Refining a minibinder against a PadR family regulator

The target is a PadR family transcriptional regulator from Microbacteriaceae, possibly a single domain of it: MKNQLSSTSFWILSALASGRMHGYAILRDVERSTEGDVTLRVTTLYAALERLEADDLIRQDGEQVVDGRARRYFVLTDSGRLRLQESADRMQRAADHARSRIRPQAPHLAPPKAAEA

The starting design is a 75-residue minibinder: SNDELADFFLEFMFPFLEKSKDGNLEGLIEFLKEYGDKENPMIKELLEMLEKLKEEGVEDIDEAFERVQKILESQ

Co-folded model of the target and the binder:
Amino acid sequence: MKNQLSSTSFWILSALASGRMHGYAILRDVERSTEGDVTLRVTTLYAALERLEADDLIRQDGEQVVDGRARRYFVLTDSGRLRLQESADRMQRAADHARSRIRPQAPHLAPPKAAEA
Amino acid sequence: SNDELADFFLEFMFPFLEKSKDGNLEGLIEFLKEYGDKENPMIKELLEMLEKLKEEGVEDIDEAFERVQKILESQ
């Protein structure tokens, strides 16, 4: 049984792979990295962070009160880094598969038709 | 830039959501009044914007956040 990251979780982990971030930084990074294709609602971001923390894929790294506000920072765990790597590898294989089926002007190099069992 | 107030707003939404996962804008406003530093001008500014949105019928906190962002971007 495969553990696939949701799209939301994939982009959150990707953001944190570049360094620790607080919640608003994650939200902005995801929107920018996806060129607006993914815009997270705050409640969606919160629920995803809670789930990722419960799964030990991220953890909080410091909470400070500055000018009357608490600021939570998040980082990837070792498990989070591994899960992100596995997800990225799976996406790469899926993209390669799709491209192998899309050949508008490609030479006829299709693999031999499989003998049916 | 406008990111400072939006960042500030989000930092209060997280503890509010921890306390009330089904909370609405009215509840968030009460949370800010109870736990926000009233001498902080950002608290005053945020409350003023949120009270106006509540008067306009906004109940959803995600909508409230988006409306605040749009207001700040238009300035």

The site is largely helical. Target Gly23, Tyr24, Val42, Leu45, Tyr46 and Leu49 offer a mostly nonpolar surface, bordered by Arg28, Arg41, Glu50, Arg69, Arg71 and Arg72. The binder lays its first helix across this surface, while its fourth helix meets target Tyr24 and the stretch from Arg41 to Thr43. All structures and effects on binding described here are computed, not measured. Each step modifies the current lead, the best design so far, and is compared with it.

1. Here is what asparagine in place of Asp3 and tyrosine in place of Glu4 do to the binder: they lower predicted affinity. Neutral Asn3 still rests against target Tyr24 but gives up the hydrogen bond to it and the salt bridge to target Arg28, a plausible cost. Position 4 only grazes target Arg69 either way, and binder Asp62 loses its salt bridge to target Arg41. The starting design remains the lead.

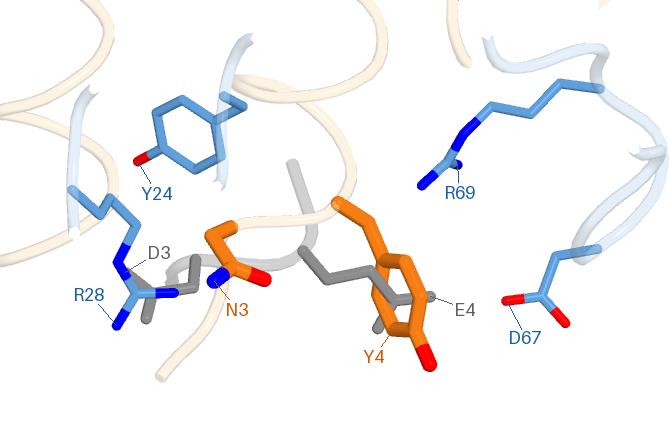
Asparagine in place of Asp3 and tyrosine in place of Glu4, with old side chains gray, new ones orange, and target Tyr24, Arg28 and Arg69 blue. Dashes in these pictures mark polar contacts in a single prediction; the text goes by what most predictions agree on, which may be fewer bonds.

2. Introducing glycine in place of Glu11, asparagine in place of Phe12 and tyrosine in place of Phe14 sharply decreases predicted affinity. No reliable binding arrangement emerges, so only the old contacts offer clues. Binder Phe14 sits among target Gly23, Val42, Leu45, Tyr46 and Leu49, where a hydroxyl may be costly to bury. Glycine removes the side chain that meets target Arg71 and may loosen the helix. The substitutions are dropped.

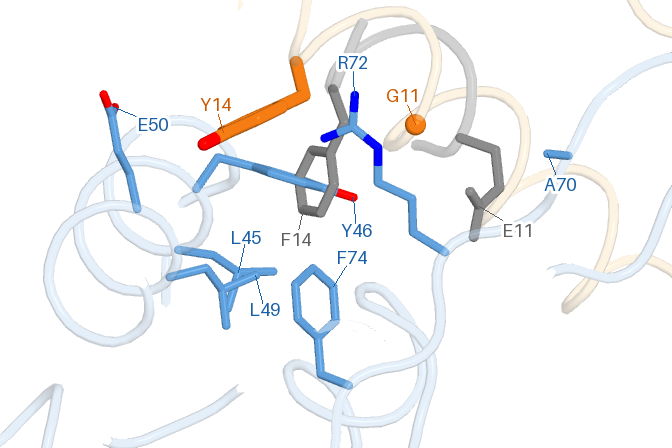
Tyrosine in place of Phe14 and glycine in place of Glu11, with target Leu45, Tyr46, Leu49 and Arg72.

3. With aspartate in place of Leu10 and leucine in place of Met13, modelled affinity hardly moves. Binder Leu10 lies against target Gly23, Tyr24 and Val42, whereas Asp10 hydrogen-bonds to target His22 and the backbone of Gly23 and Tyr24. Position 13 keeps its contact with target Val42. The binder shifts, bringing its Leu5 and Phe9 onto target Tyr24 as its Asp3 and Asp7 come away. Gains and losses appear to cancel, and the lead is unchanged.

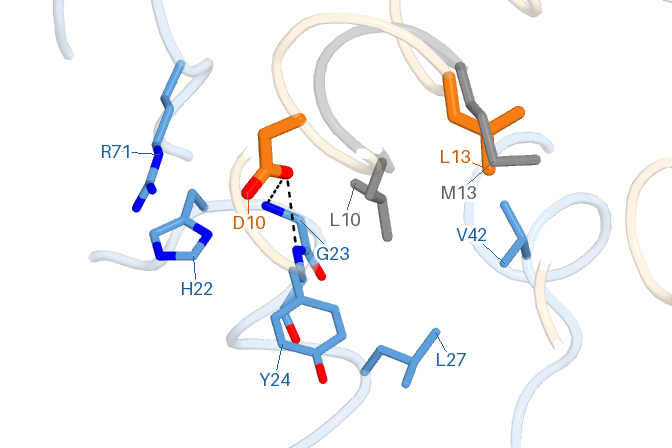
Aspartate in place of Leu10 and leucine in place of Met13, with target His22, Gly23, Tyr24 and Val42.

4. Methionine in place of Glu11, aspartate in place of Glu18 and phenylalanine in place of Gln69 have this effect: they greatly lower predicted affinity. Binder Met11 adds contact with target Val66, and binder Phe69 settles against target Tyr24 and Arg28. However, binder Asp18, still paired with target Arg72, sits near negatively charged target Glu50, and binder Phe14 leaves target Val42. Repulsion and disturbed packing may outweigh the additions, and none is kept.

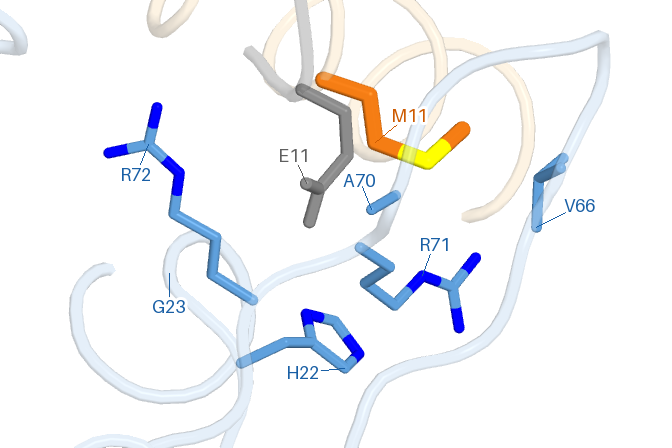
Methionine in place of Glu11, with target Val66, Arg71 and Arg72.

5. Introducing tyrosine in place of Glu11 and leucine in place of Phe14 steeply decreases expected affinity, and the binder cannot be placed with confidence. Leucine is nonpolar but may underfill the space the phenyl ring occupies, while tyrosine removes a negative charge beside target Arg71. Either could be responsible. The starting design stays in the lead.

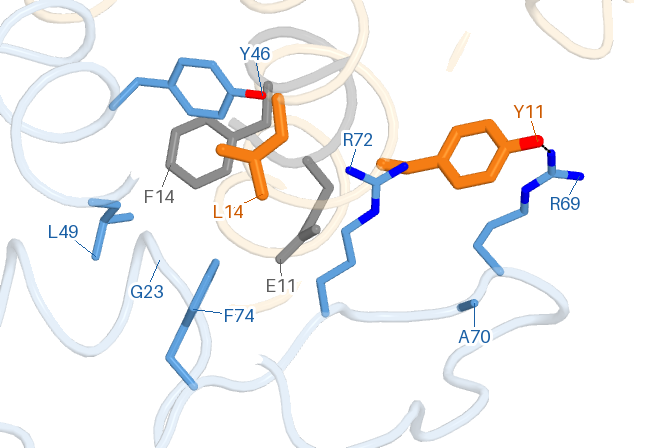
Leucine in place of Phe14 and tyrosine in place of Glu11, with target Tyr46, Leu49, Arg69 and Arg72.

6. With alanine in place of Asp7 and serine in place of Glu18, predicted affinity moves upward. Binder Ala7 still touches target Tyr24 but forfeits a hydrogen bond to target His22 and a salt bridge to target Arg71. Binder Ser18 loses the bridge to target Arg72 and only brushes target Tyr46, and binder Asp60 parts from target Arg41. These losses do not explain the gain, though shedding water from the two replaced acids may have cost more than their pairings returned. This variant becomes the current lead.

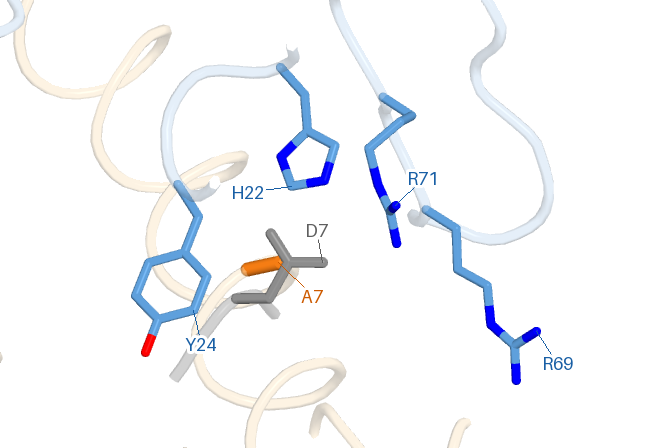
Alanine in place of Asp7, with target His22, Tyr24 and Arg71.

7. Here is what tryptophan in place of Phe8 and arginine in place of Glu66 do: they lower computed affinity. The larger ring leans on target Arg69 as the old one does, and binder Arg66 gains a hydrogen bond to the backbone of target Leu40. The contacts show no clear cause, although switching to a positive charge near target Arg41 could be unfavorable. Both are discarded.

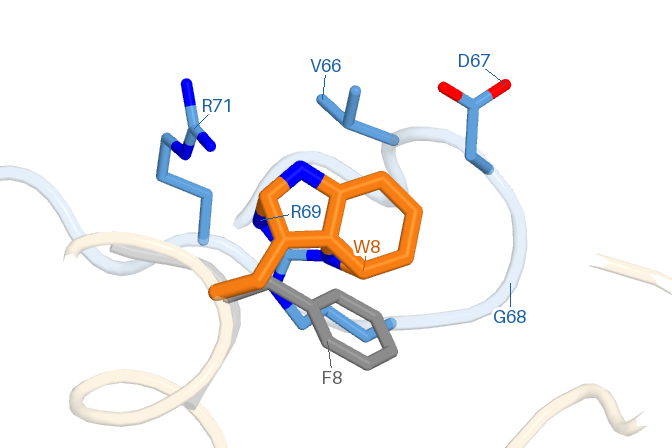
Tryptophan in place of Phe8, with target Asp67, Arg69 and Arg71.

8. Introducing leucine in place of Ala6 and methionine in place of both Phe8 and Leu10 increases predicted affinity. Positions 6 and 8 keep their respective partners, target Tyr24 and Arg69. Binder Met10 retains leucine's contacts and extends to target Leu27 and Leu45, suggesting that a longer, flexible chain fits this surface well, though its share of the gain is not isolated. Binder Lys21 loses its salt bridge to target Glu50. All three substitutions carry forward.

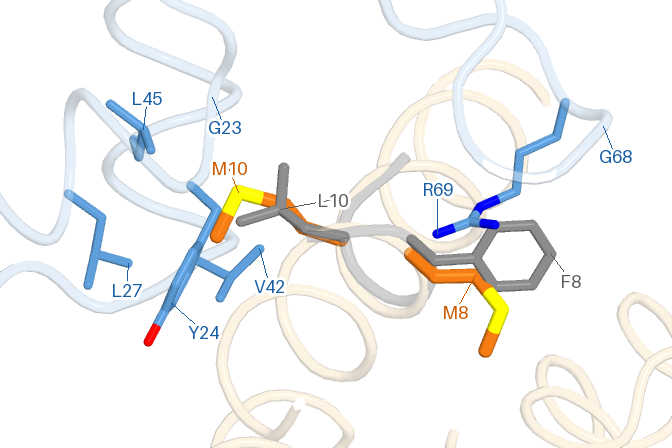
Methionine in place of both Leu10 and Phe8, with target Tyr24, Leu27, Leu45 and Arg69.

9. With glutamine in place of Glu4 and tyrosine in place of Asp60, modelled affinity moves far downward. Glutamine removes a like charge near target Asp67, but tyrosine abolishes the salt bridge to target Arg41, which binder Asp60 has regained in the current lead. Neither new residue holds a lasting contact. Packing also rearranges, with binder Met13 and Phe14 leaving target Val42, so the damage may extend beyond the lost charge pair. The lead stands.

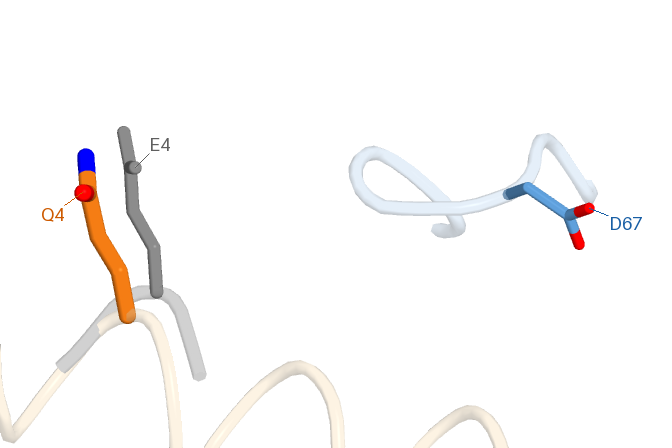
Glutamine in place of Glu4, with target Asp67.

10. Isoleucine in place of Ala7 and tryptophan in place of Glu11 do this to the binder: they sharply lower predicted affinity. Isoleucine adds contact with target His22. Tryptophan lies against target Gln64 and Arg72, giving up glutamate's contact with target Arg71 and hydrogen bond to the Arg72 backbone. The added bulk may unseat the helix, since binder Met10 loses target Gly23 and Leu45, and binder Phe14 loses target Val42. Neither substitution is retained.

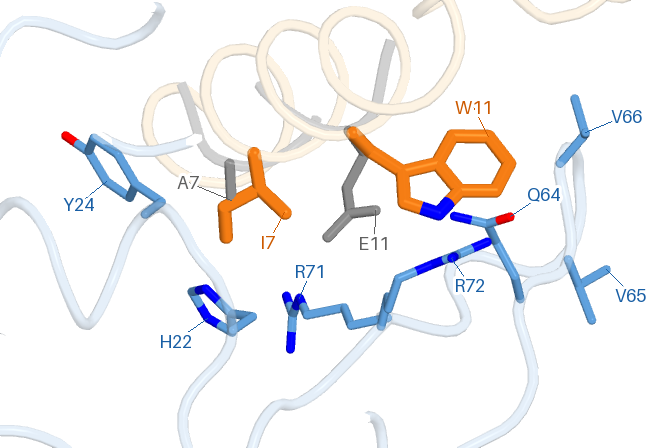
Tryptophan in place of Glu11 and isoleucine in place of Ala7, with target His22, Tyr24, Gln64 and Arg72.

11. Introducing isoleucine in place of Phe14, lysine in place of Pro15 and phenylalanine in place of Leu17 decreases expected affinity. Of the whole pocket around binder Phe14, isoleucine reaches only target Tyr46. Binder Phe17 keeps target Thr43 but loses Tyr46, and binder Lys15 finds no regular partner. Thinner nonpolar packing is the likely cost, and the lead is unchanged.

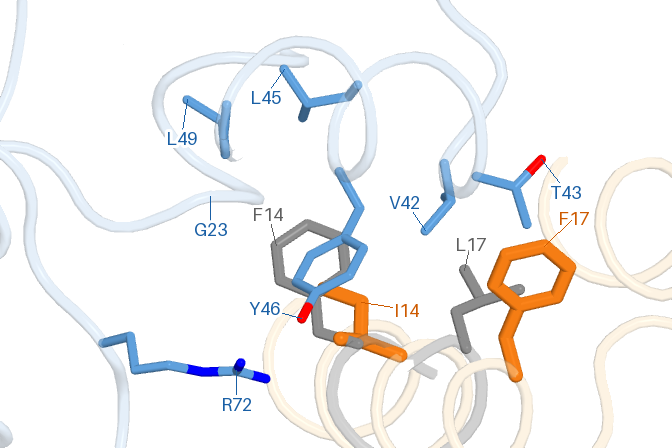
Isoleucine in place of Phe14 and phenylalanine in place of Leu17, with target Val42, Thr43, Tyr46 and Leu49.

12. With isoleucine in place of Asp3 and lysine in place of Phe14, predicted affinity moves steeply downward. The modelled complex is too uncertain for new contacts to be read. Lysine would bring a charge into a nonpolar pocket, and isoleucine cannot reproduce aspartate's polar links to target Tyr24 and Arg28. Both may hurt, and both are dropped.

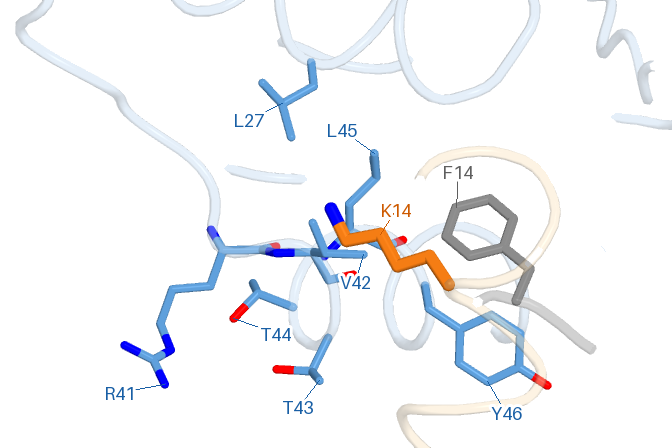
Lysine in place of Phe14, overlaid on the current lead's pose, with target Val42, Leu45 and Tyr46.

13. Here is what tyrosine in place of Leu6 and phenylalanine in place of Glu11 do: they greatly lower computed affinity. Tyrosine stays on target Tyr24, but binder Asp3 and Ala7 no longer lie against that ring, perhaps through crowding. Phenylalanine spreads over target Glu63, Ala70, Arg71 and Arg72, yet lacks glutamate's charge and its hydrogen bond to the target backbone. Broader contact need not mean a better match, and the lead stands.

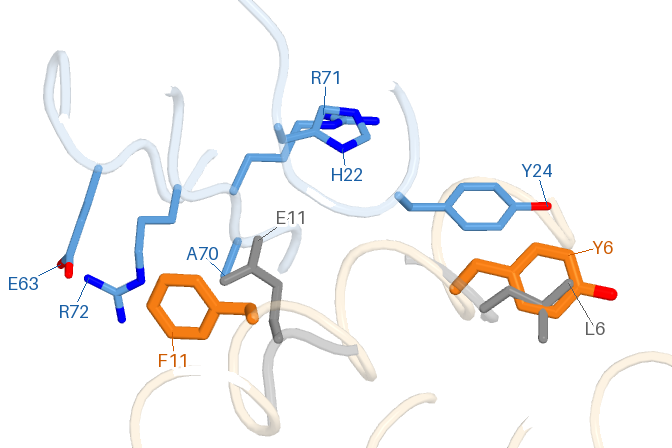
Phenylalanine in place of Glu11 and tyrosine in place of Leu6, with target Tyr24, Glu63, Arg71 and Arg72.

14. Introducing phenylalanine in place of Leu5 and aspartate in place of Glu11 increases predicted affinity. Position 5 makes no consistent target contact before or after. The shorter acid at 11 trades the hydrogen bond to the target Arg72 backbone for salt bridges with target Arg69 and Arg71, making it the likelier contributor, though it is not tested alone. Binder Glu4 also pairs with target Arg69 and binder Lys21 regains target Glu50, while binder Met10 loses target Leu45. Both substitutions join the current lead.

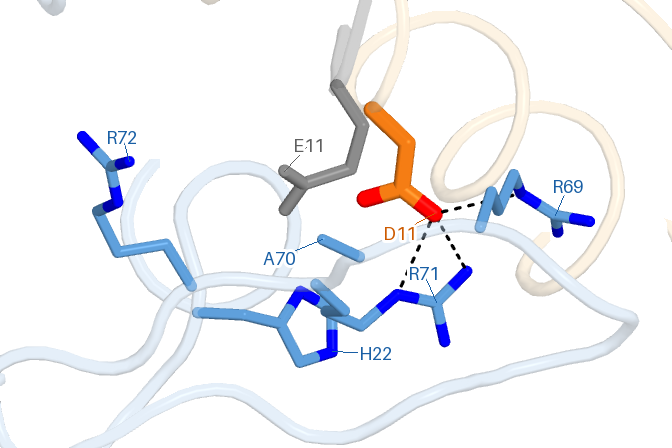
Aspartate in place of Glu11, with target Arg69, Arg71 and Arg72.

15. With valine in place of Leu6 and glycine in place of Met8, expected affinity moves far downward, and no dependable placement is found. The old side chains rest on target Tyr24 and Arg69, respectively. Their replacements are smaller and less inclined to form a helix, so both packing and helix stability may suffer. Neither is kept.

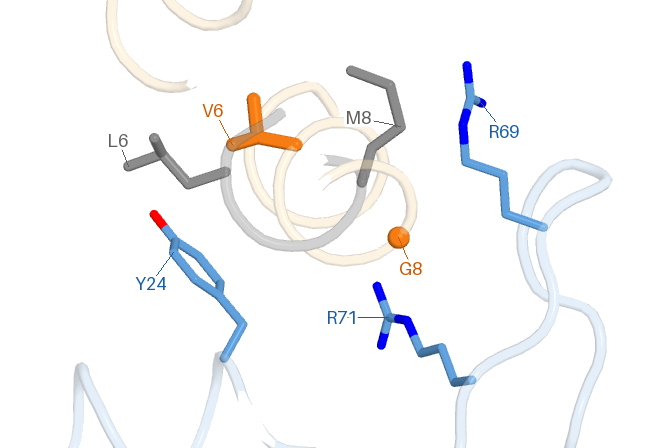
Glycine in place of Met8 and valine in place of Leu6, with target Tyr24, Arg69 and Arg71.

16. Lysine in place of Glu48 and glutamate in place of Lys70 have this effect: they keep predicted affinity about the same. These positions, on the binder's third and fourth helices, do not steadily engage the target in either form. Net charge is also preserved, which fits the neutral result. The current lead is retained.

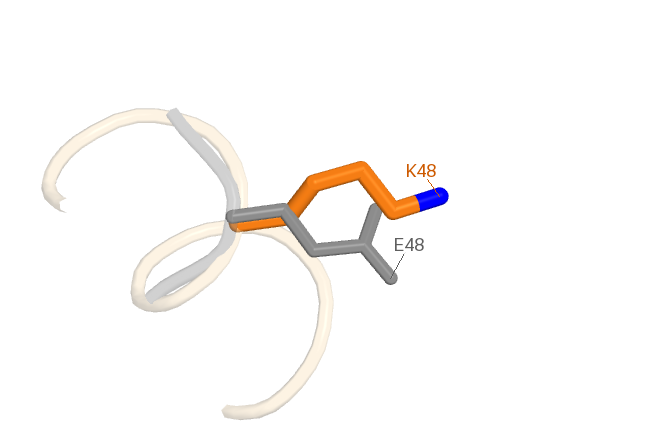
Lysine in place of Glu48, with no target residue near enough to draw.

The best design overall comes from step 14, with a confidently modelled interface and predicted binding far better than at the start. It carries Phe5, Leu6, Ala7, Met8, Met10, Asp11 and Ser18.

Its sequence is: SNDEFLAMFMDFMFPFLSKSKDGNLEGLIEFLKEYGDKENPMIKELLEMLEKLKEEGVEDIDEAFERVQKILESQ

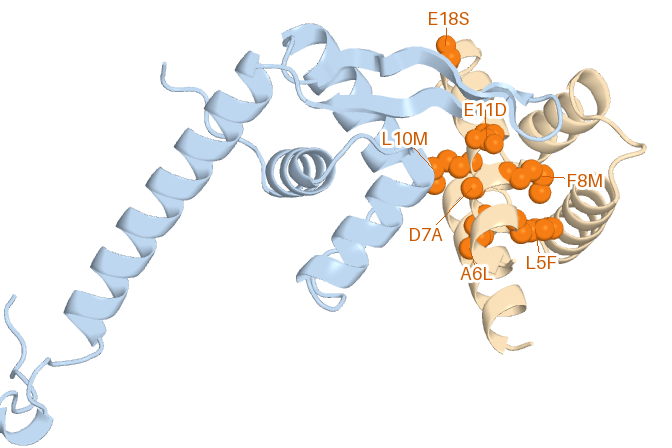
The final complex, with the target pale blue, the binder pale orange and the side chains that differ from the start as orange spheres.

The predictions favor a binder with a nonpolar center and well-placed acids around it. At the center, binder Phe14 fills the pocket formed by target Gly23, Val42, Leu45, Tyr46 and Leu49, supported by a flexible Met10 and by Met13 and Leu17. Binder Leu6, a small Ala7 and Phe65 cover target Tyr24.

At the edges, the favored acids face target arginines: binder Asp3 meets Arg28, binder Glu4 and Asp11 meet Arg69 and Arg71, and binder Asp60 and Asp62 meet Arg41. Binder Asp62 also hydrogen-bonds to target Val42 and Thr43, and binder Lys21 complements target Glu50. Not every salt bridge is worth keeping, since replacing the acids at 7 and 18 together improves predicted binding.

The predictions disfavor every tested variant that replaces binder Phe14, puts an uncharged residue at 11, removes the acid at 3 or 60, or brings glycine into the first helix. Each of those changes comes alongside others, so they are patterns to avoid rather than separately established effects.